# Designing a minibinder for a GIY-YIG domain-containing protein

The target is a GIY-YIG domain-containing protein, possibly just one domain of it.

Target sequence: MKGSYVLIIEMDREMEIEVGRLGPIIFKKGYYLYVGSAMNGLEARISRHLSKDKKMRWHVDYILGIGKIVDIYIKPHERVECLIAEKLSRIFDSIPKFGSSDCKCRSHLFYSRNLKQAKDTLSSLGLMRGMFLNR

Starting binder: MLSEAEQHKIVREELNAGFTKLLKKGKASVLAAIKFFLLFNRGNKSAAELIKKFEKIHGIKLTEKQKKEFEKVYRELKRNQ

Backbone model:
């Protein structure tokens, strides 16, 4: 299945790490929303994000090394990650230049202190949450 | 003209089938498939019920070690509901 997705990544403490060429970034305790697209397959892309044994290739790999995926939202069949990122940038603070080298968006990584607000916002964008798919 | 519920069912079945193919080709670990399943198949069911559903959907049997890992992931994700 092709499509776009958002990972909700939980940080259980504040940490500073080197994110490739972006240099040192301080990740706050809370929730990060990572926007991506998988036009070669959602299943393979998500499987890679869930894997521990991988080479660091993308900016998101660095936060996934210290955080935990706690939810995933999808938009099946549509390449809309830049549209999603634009809408999130109006609501949430972002990590500049994170994961956005191929798009005019300033970032694909956003911060929320509040998990409920993050979930409600993603639902308001018409994304499918995994729990709806479990019926 | 499909209802929202029917559209969600089709999406769920396609994702499950895609992950089954990755598992059978050795391109996804059982642990990654467990995490994916639990992110998309939680609901109000018990871990034991979800283990049976996982085994049926993917056509595999989990070892006792893998069932313990399944239960661990289940508890971790329940804390964030």
């Amino acid at each position: 299945m092709k499509g776009s997705y958002v990972l909700i990544i939980e940080m259980d403490r504040e940490m500073e790490i080197e994110v490739g060429r972006l240099g040192p970034i301080i990740f706050k305790k809370g929730y990060y929303l990572y926007v991506g697209s998988a036009m070669n397959g959602l299943e393979a892309r998500i499987s890679r994000h869930l894997s521990k044994d991988k080479k660091m290739r993308w900016h998101v790999d660095y936060i996934l090394g210290i955080g935990k995926i706690v939810d995933i939202y999808i938009k099946p069949h549509e390449r809309v990650e830049c549209l999603i990122a634009e809408k999130l940038s109006r609501i949430f603070d972002s990590i500049p230049k994170f994961g956005s080298s191929d798009c005019k968006c300033r970032s694909h990584l956003f911060y929320s202190r509040n998990l409920k607000q993050a979930k409600d916002t993603l639902s308001s964008l018409g994304l499918m949450r995994g729990m709806f798919l479990n019926r | 003209m499909l209802s929202e519920a029917e559209q969600h069912k089709i999406v769920r079945e396609e994702l499950n089938a895609g992950f089954t193919k990755l598992l059978k080709k050795g391109k996804a670990s059982v642990l990654a498939a467990i995490k994916f399943f639990l992110l998309f198949n939680r609901g109000n069911k018990s871990a034991a019920e979800l283990i049976k559903k996982f085994e049926k959907i993917h056509g595999i049997k989990l070892t006792e070690k893998q069932k313990k890992e399944f239960e661990k992931v289940y508890r971790e994700l329940k804390r964030n509901q």

All structures and effects here are computed predictions, and none has been confirmed by experiment.

## Helices 1 to 3 and the loop after helix 2

Step 1. After changing R to Y at position 12 in helix 1 and L to T at position 39 in helix 2, how does the binder compare with the starting design, our first incumbent?

Prediction: It binds worse. Y12 rests on target L133, which R12 only grazes. The smaller, polar T39 keeps target D71 and I72 but loses V70. Reduced nonpolar coverage may outweigh the gain, though the two changes cannot be separated.

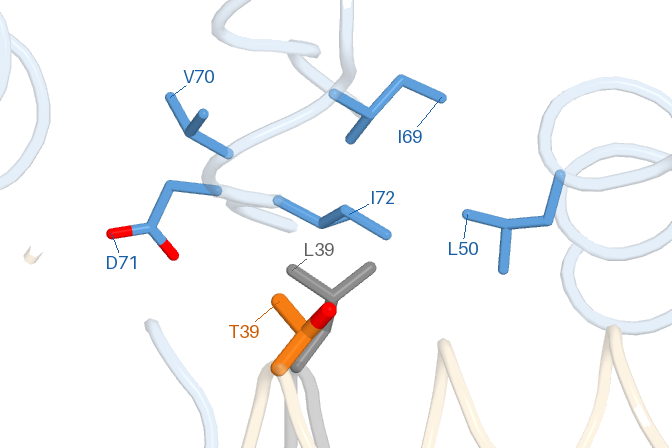
L to T at position 39 near target L50 and I69 to I72, with the old side chain gray, the new one orange and target residues blue. Here and below, any dashes link polar atoms that lie close in one sampled model; the description keeps to bonds found in a majority of the models.

Step 2. How would K to E at position 53, in helix 3, alter the interaction?

Prediction: It likely wouldn't alter it. Neither side chain makes steady contact with the target, which probably explains why reversing the charge matters so little. The incumbent stays.

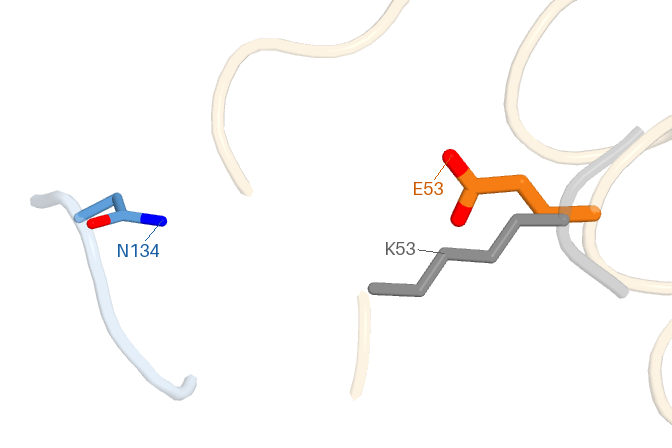
K to E at position 53, with target N134.

Step 3. True or false: L to I at position 15, in helix 1, would boost affinity.

Prediction: False; affinity goes down. L15 lies against target M1 and E43, whereas I15 reaches only M1. Binder L39 also loses target V70, while gaining a backbone hydrogen bond with M131. Isoleucine is just as hydrophobic but branches closer to the backbone, so shape seems to matter here.

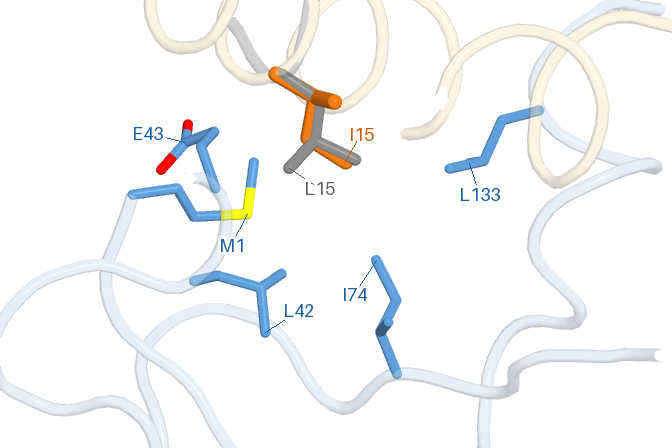
L to I at position 15, with target M1, L42, E43, I74 and L133.

Step 4. Is R to Y at position 42, in the loop after helix 2, an improvement?

Prediction: No, it's on par. R42 forms a salt bridge with target D71 and touches M131, but also sits near the like charge of R129. Y42 has no steady contact. The lost attraction and repulsion may roughly cancel, and the incumbent keeps R42.

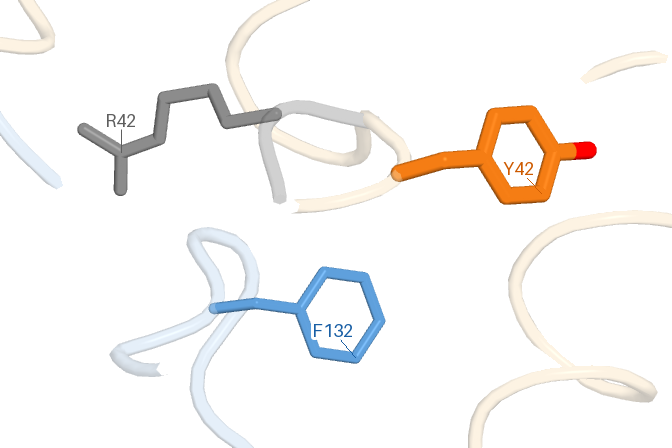
R to Y at position 42 near target F132, with the old binder laid onto the new pose.

Step 5. Briefly: what do F to M at position 19 in helix 1 and L to F at position 39 in helix 2 do to binding?

Prediction: They improve it, and both enter the new incumbent. M19 only brushes target E43 and S47, where F19 rests firmly. F39 keeps leucine's contacts with target V70, D71 and I72, adds L50 and I69, and forms a backbone-to-backbone hydrogen bond with M131. Binder F36 also gains target E43, and binder F40 gains I46. A broad ring plausibly covers this largely hydrophobic patch better, but the credit belongs to the pair.

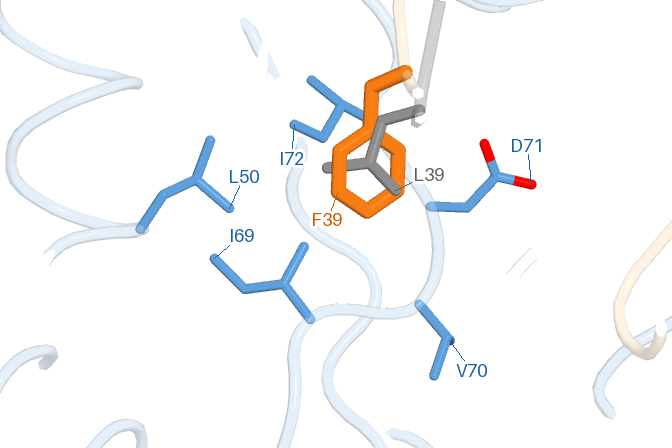
L to F at position 39, with target L50 and I69 to I72.

Step 6. Would you class F to Y at position 39 as affinity-enhancing, affinity-reducing or neutral?

Prediction: Affinity-reducing. Y39 keeps the contacts of F39 and adds a hydrogen bond to the backbone of target I69. That bond may not repay the cost of taking a hydroxyl out of water and fitting it among nonpolar side chains.

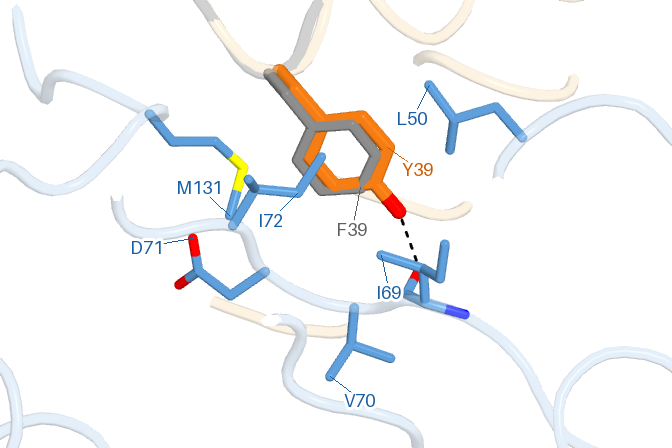
F to Y at position 39, with target L50, I69 to I72 and M131.

## Helices 1, 2 and 4

Step 7. After L to Y at position 15, how does the binder compare with the incumbent?

Prediction: It binds far worse. Y15 still meets target M1 and E43, and binder E14 gains a hydrogen bond to target H77, so the contacts alone don't explain the drop. Together with the isoleucine result, it suggests a space that suits leucine's shape and accepts a large ring poorly.

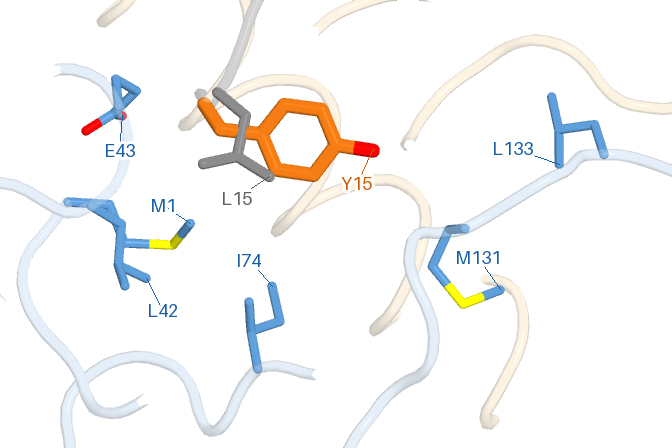
L to Y at position 15, with target M1, L42, E43, I74, M131 and L133.

Step 8. How would H to L at position 8, in helix 1, alter the interaction?

Prediction: It would probably leave it much the same. Both side chains lie against target M128 and L133, while binder F40 loses target I46. Extra hydrophobicity alone appears to buy nothing here, and H8 stays.

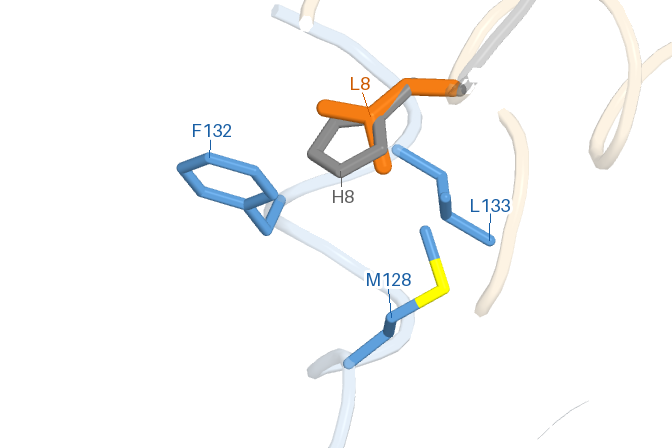
H to L at position 8, with target M128, F132 and L133.

Step 9. True or false: G to F at position 18 in helix 1, together with F to I at position 39, would boost affinity.

Prediction: False; affinity falls sharply. F18 makes fuller contact with target E43 than glycine does. I39 keeps target I72 and the backbone bond with M131 but gives up L50, I69, V70 and D71, and binder F40 loses I46. Uncovering that patch is a likely cause, although the new bulk at 18 may share the blame.

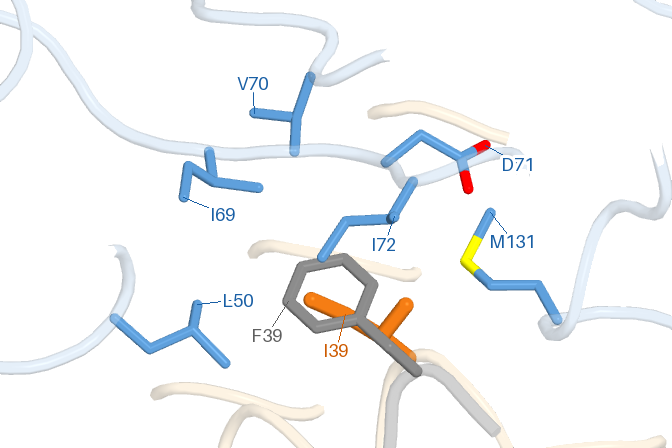
F to I at position 39, with target L50, I69 to I72 and M131.

Step 10. Is N to A at position 41, at the end of helix 2, an improvement?

Prediction: No, it's about level. The backbone hydrogen bond between N41 and target N134 goes, and A41 just skims M131 and F132. Binder Q81 gains target L133 as binder F40 loses I46. The bond seems dispensable or compensated, and the incumbent keeps N41.

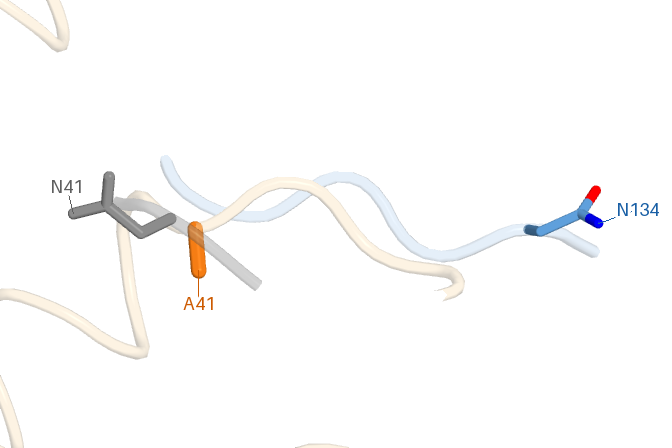
N to A at position 41, with target N134.

Step 11. Briefly: E to P at position 76, in helix 4, and binding?

Prediction: No clear effect. Both residues make only glancing contact with target K68, so the glutamate's charge probably contributes little. Proline can disrupt a helix, but no penalty shows at the interface. E76 stays.

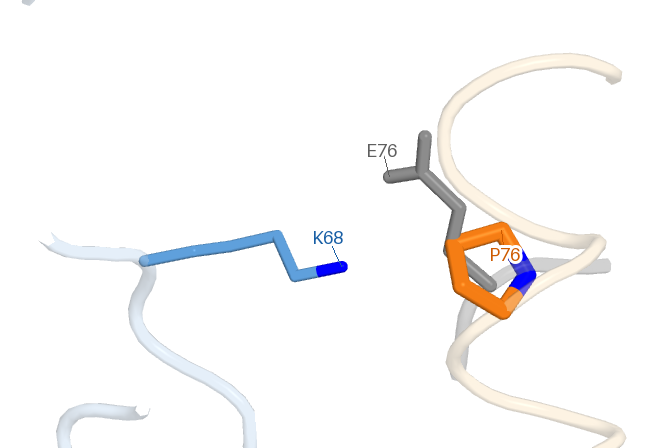
E to P at position 76, with target K68.

## The target's C-terminal end and nearby surfaces

Step 12. Is H to R at position 8 affinity-enhancing, affinity-reducing or neutral?

Prediction: Affinity-enhancing, and R8 joins the incumbent. It gives up target M128, keeps L133 and forms a hydrogen bond to the backbone of R135, the target's last residue. Arginine's long chain can lie along a nonpolar neighbor while its tip donates to a backbone oxygen. That reach may be what histidine and leucine lack.

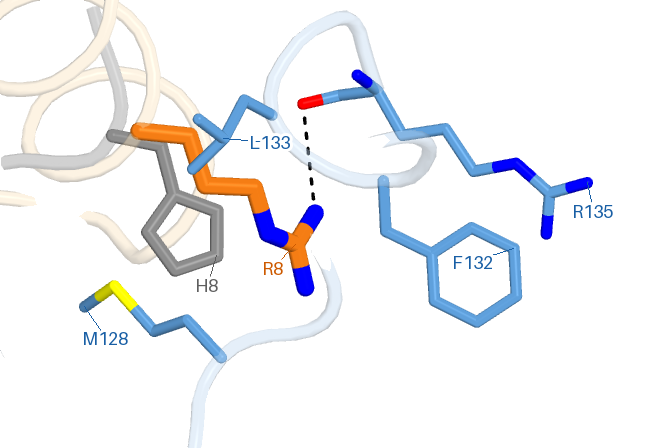
H to R at position 8, with target M128, F132, L133 and R135.

Step 13. After R to A at position 8 and V to A at position 11, both in helix 1, how does the binder compare with the incumbent?

Prediction: It binds worse. R8 gives up target L133 and the bond to R135, and V11 gives up M1, P76 and L133. Each alanine touches only target M128. Methyl groups seem too short to bridge the target's two ends, though neither change is tested alone.

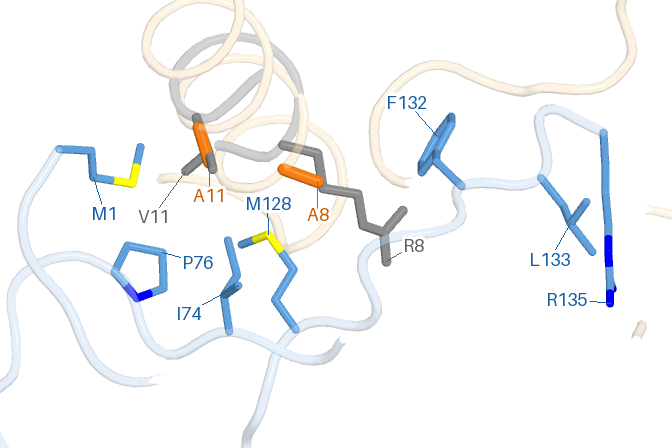
V to A at position 11 and R to A at position 8, with target M1, I74, P76, M128, F132, L133 and R135.

Step 14. How would F to W at position 40, in helix 2, alter the interaction?

Prediction: It would weaken it. W40 keeps target I72, I74 and G130 but trades I46 and L133 for F132. Binder R8 shifts from target L133 and R135 to M128 and F132, and binder V11 also loses L133. The larger ring appears to rearrange the target's tail at the expense of helix 1.

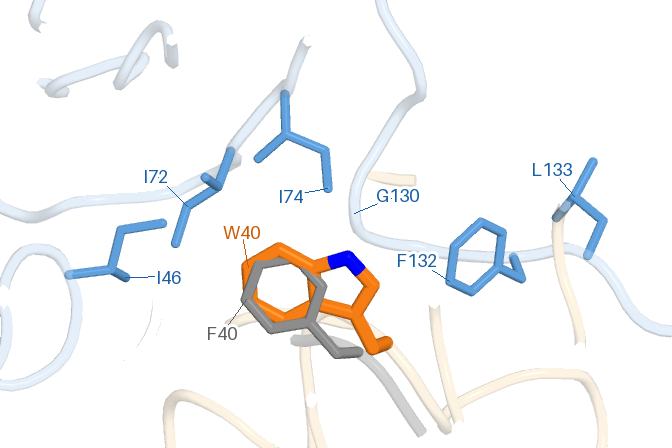
F to W at position 40, with target I46, I72, I74, G130, F132 and L133.

Step 15. True or false: A to K at position 17, in helix 1, would boost affinity.

Prediction: False; affinity stays level. Neither residue touches the target steadily, so the new charge presumably stays in solvent. A backbone hydrogen bond appears between binder F40 and target N134 without evident benefit. A17 stays.

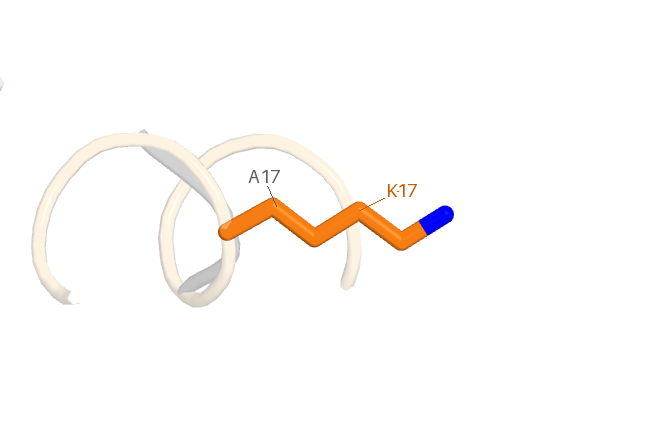
A to K at position 17, with no target residue close enough to draw.

Step 16. Is L to K at position 15 an improvement?

Prediction: No, it's a large setback. L15 nestles against target M1 and E43, but the lysine variant cannot be placed reliably on the target. Although E43 offers an opposite charge, the site seems to need a compact nonpolar side chain. Isoleucine, tyrosine and lysine all fall short of leucine.

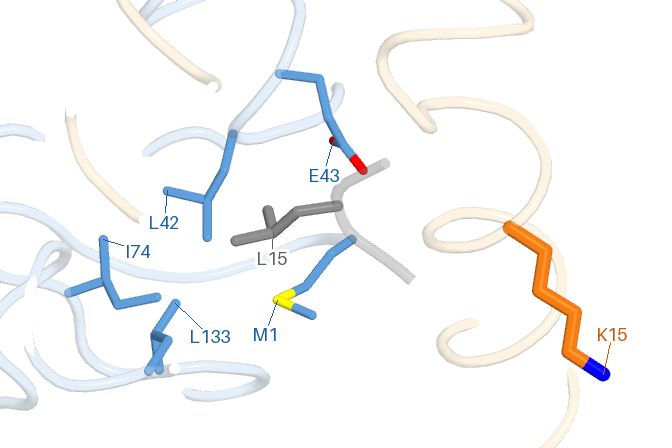
L to K at position 15 near target M1, L42, E43, I74 and L133, with the variant laid onto the earlier design's pose.

## Helix 2, its following loop and helix 4

Step 17. Briefly: F to Y at position 39, now with R8 present, and binding?

Prediction: It impairs it. As in step 6, Y39 preserves the ring's contacts and adds a hydrogen bond to the backbone of target I69. The repeat supports the inference that a hydroxyl costs more here than it returns.

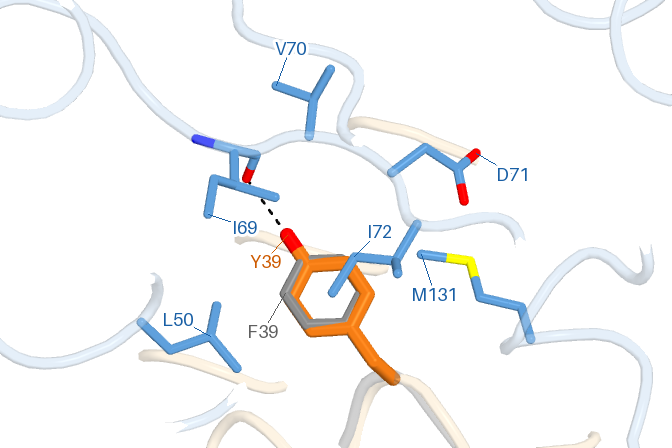
F to Y at position 39, with target L50, I69 to I72 and M131.

Step 18. Is F to K at position 39, with N to T at position 80 in helix 4, affinity-enhancing, affinity-reducing or neutral?

Prediction: Strongly affinity-reducing. K39 holds none of the ring's contacts with target L50, I69 to I72 and M131, and T80 loses V70. Binder R8 also loses its bond to target R135. A charge is probably ill suited to the hydrophobic patch, even with target D71 there, but the change at 80 may contribute.

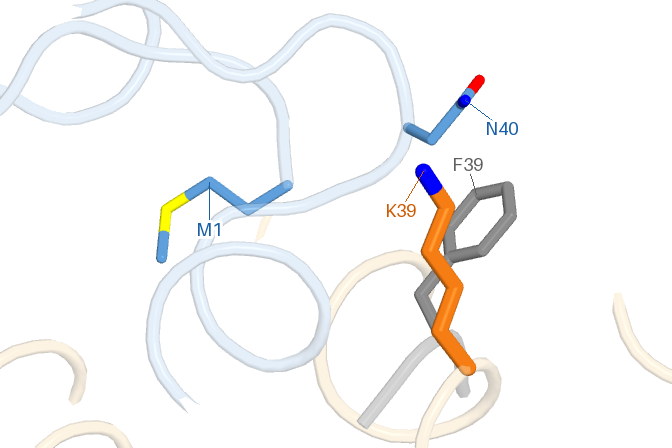
F to K at position 39, with target M1 and N40 and the old binder laid onto the new pose.

Step 19. After R to L at position 42, how does the binder compare with the incumbent?

Prediction: It binds better, and L42 is kept. In this incumbent R42 has no salt bridge and only grazes target M131 and N134. L42 settles against M131, and binder G43 gains a backbone-to-backbone hydrogen bond with that residue. Binder Q81 gains a hydrogen bond to target R135, while binder K35 loses one to the backbone of L50. Leucine seems to fit against the methionine in a way that tyrosine, tried on the starting design, does not.

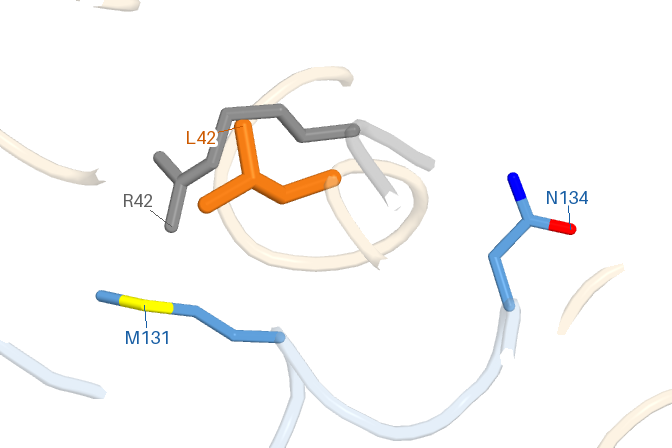
R to L at position 42, with target M131 and N134.

## What this target wants from a binder

The best design carries R8, M19, F39 and L42. It has a confidently modelled interface and is predicted to bind far better than the starting design.

Final binder: MLSEAEQRKIVREELNAGMTKLLKKGKASVLAAIKFFLFFNLGNKSAAELIKKFEKIHGIKLTEKQKKEFEKVYRELKRNQ

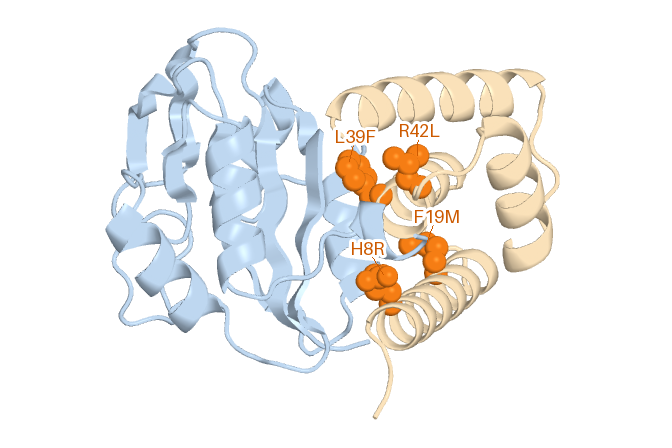
The final complex, with the target pale blue, the binder pale orange and the side chains that differ from the start as orange spheres.

The predictions favor a hydrophobic center of closely fitted shapes. On helix 2, they favor phenylalanine at 39, over target L50 and I69 to I72, and at 40, against I46, I72, I74 and G130. On helix 1, they favor leucine at 15, against target M1 and E43. V11 appears to help by spanning target M1, P76 and L133, while M19 is supported only in combination with F39.

Along the target's tail, they favor a long hydrogen-bond donor at binder position 8, arginine reaching the backbone of R135, and a nonpolar leucine at 42, against M131. The changes tried at binder positions 17, 41, 53 and 76 make little difference.

They disfavor isoleucine, tyrosine or lysine at 15, a hydroxyl on the ring at 39, and tryptophan at 40. Smaller or charged residues at 39 and alanines at 8 and 11 also fare poorly, though only in paired changes. In the center of this interface, nonpolar fit appears to count for more than an extra hydrogen bond or a nearby opposite charge.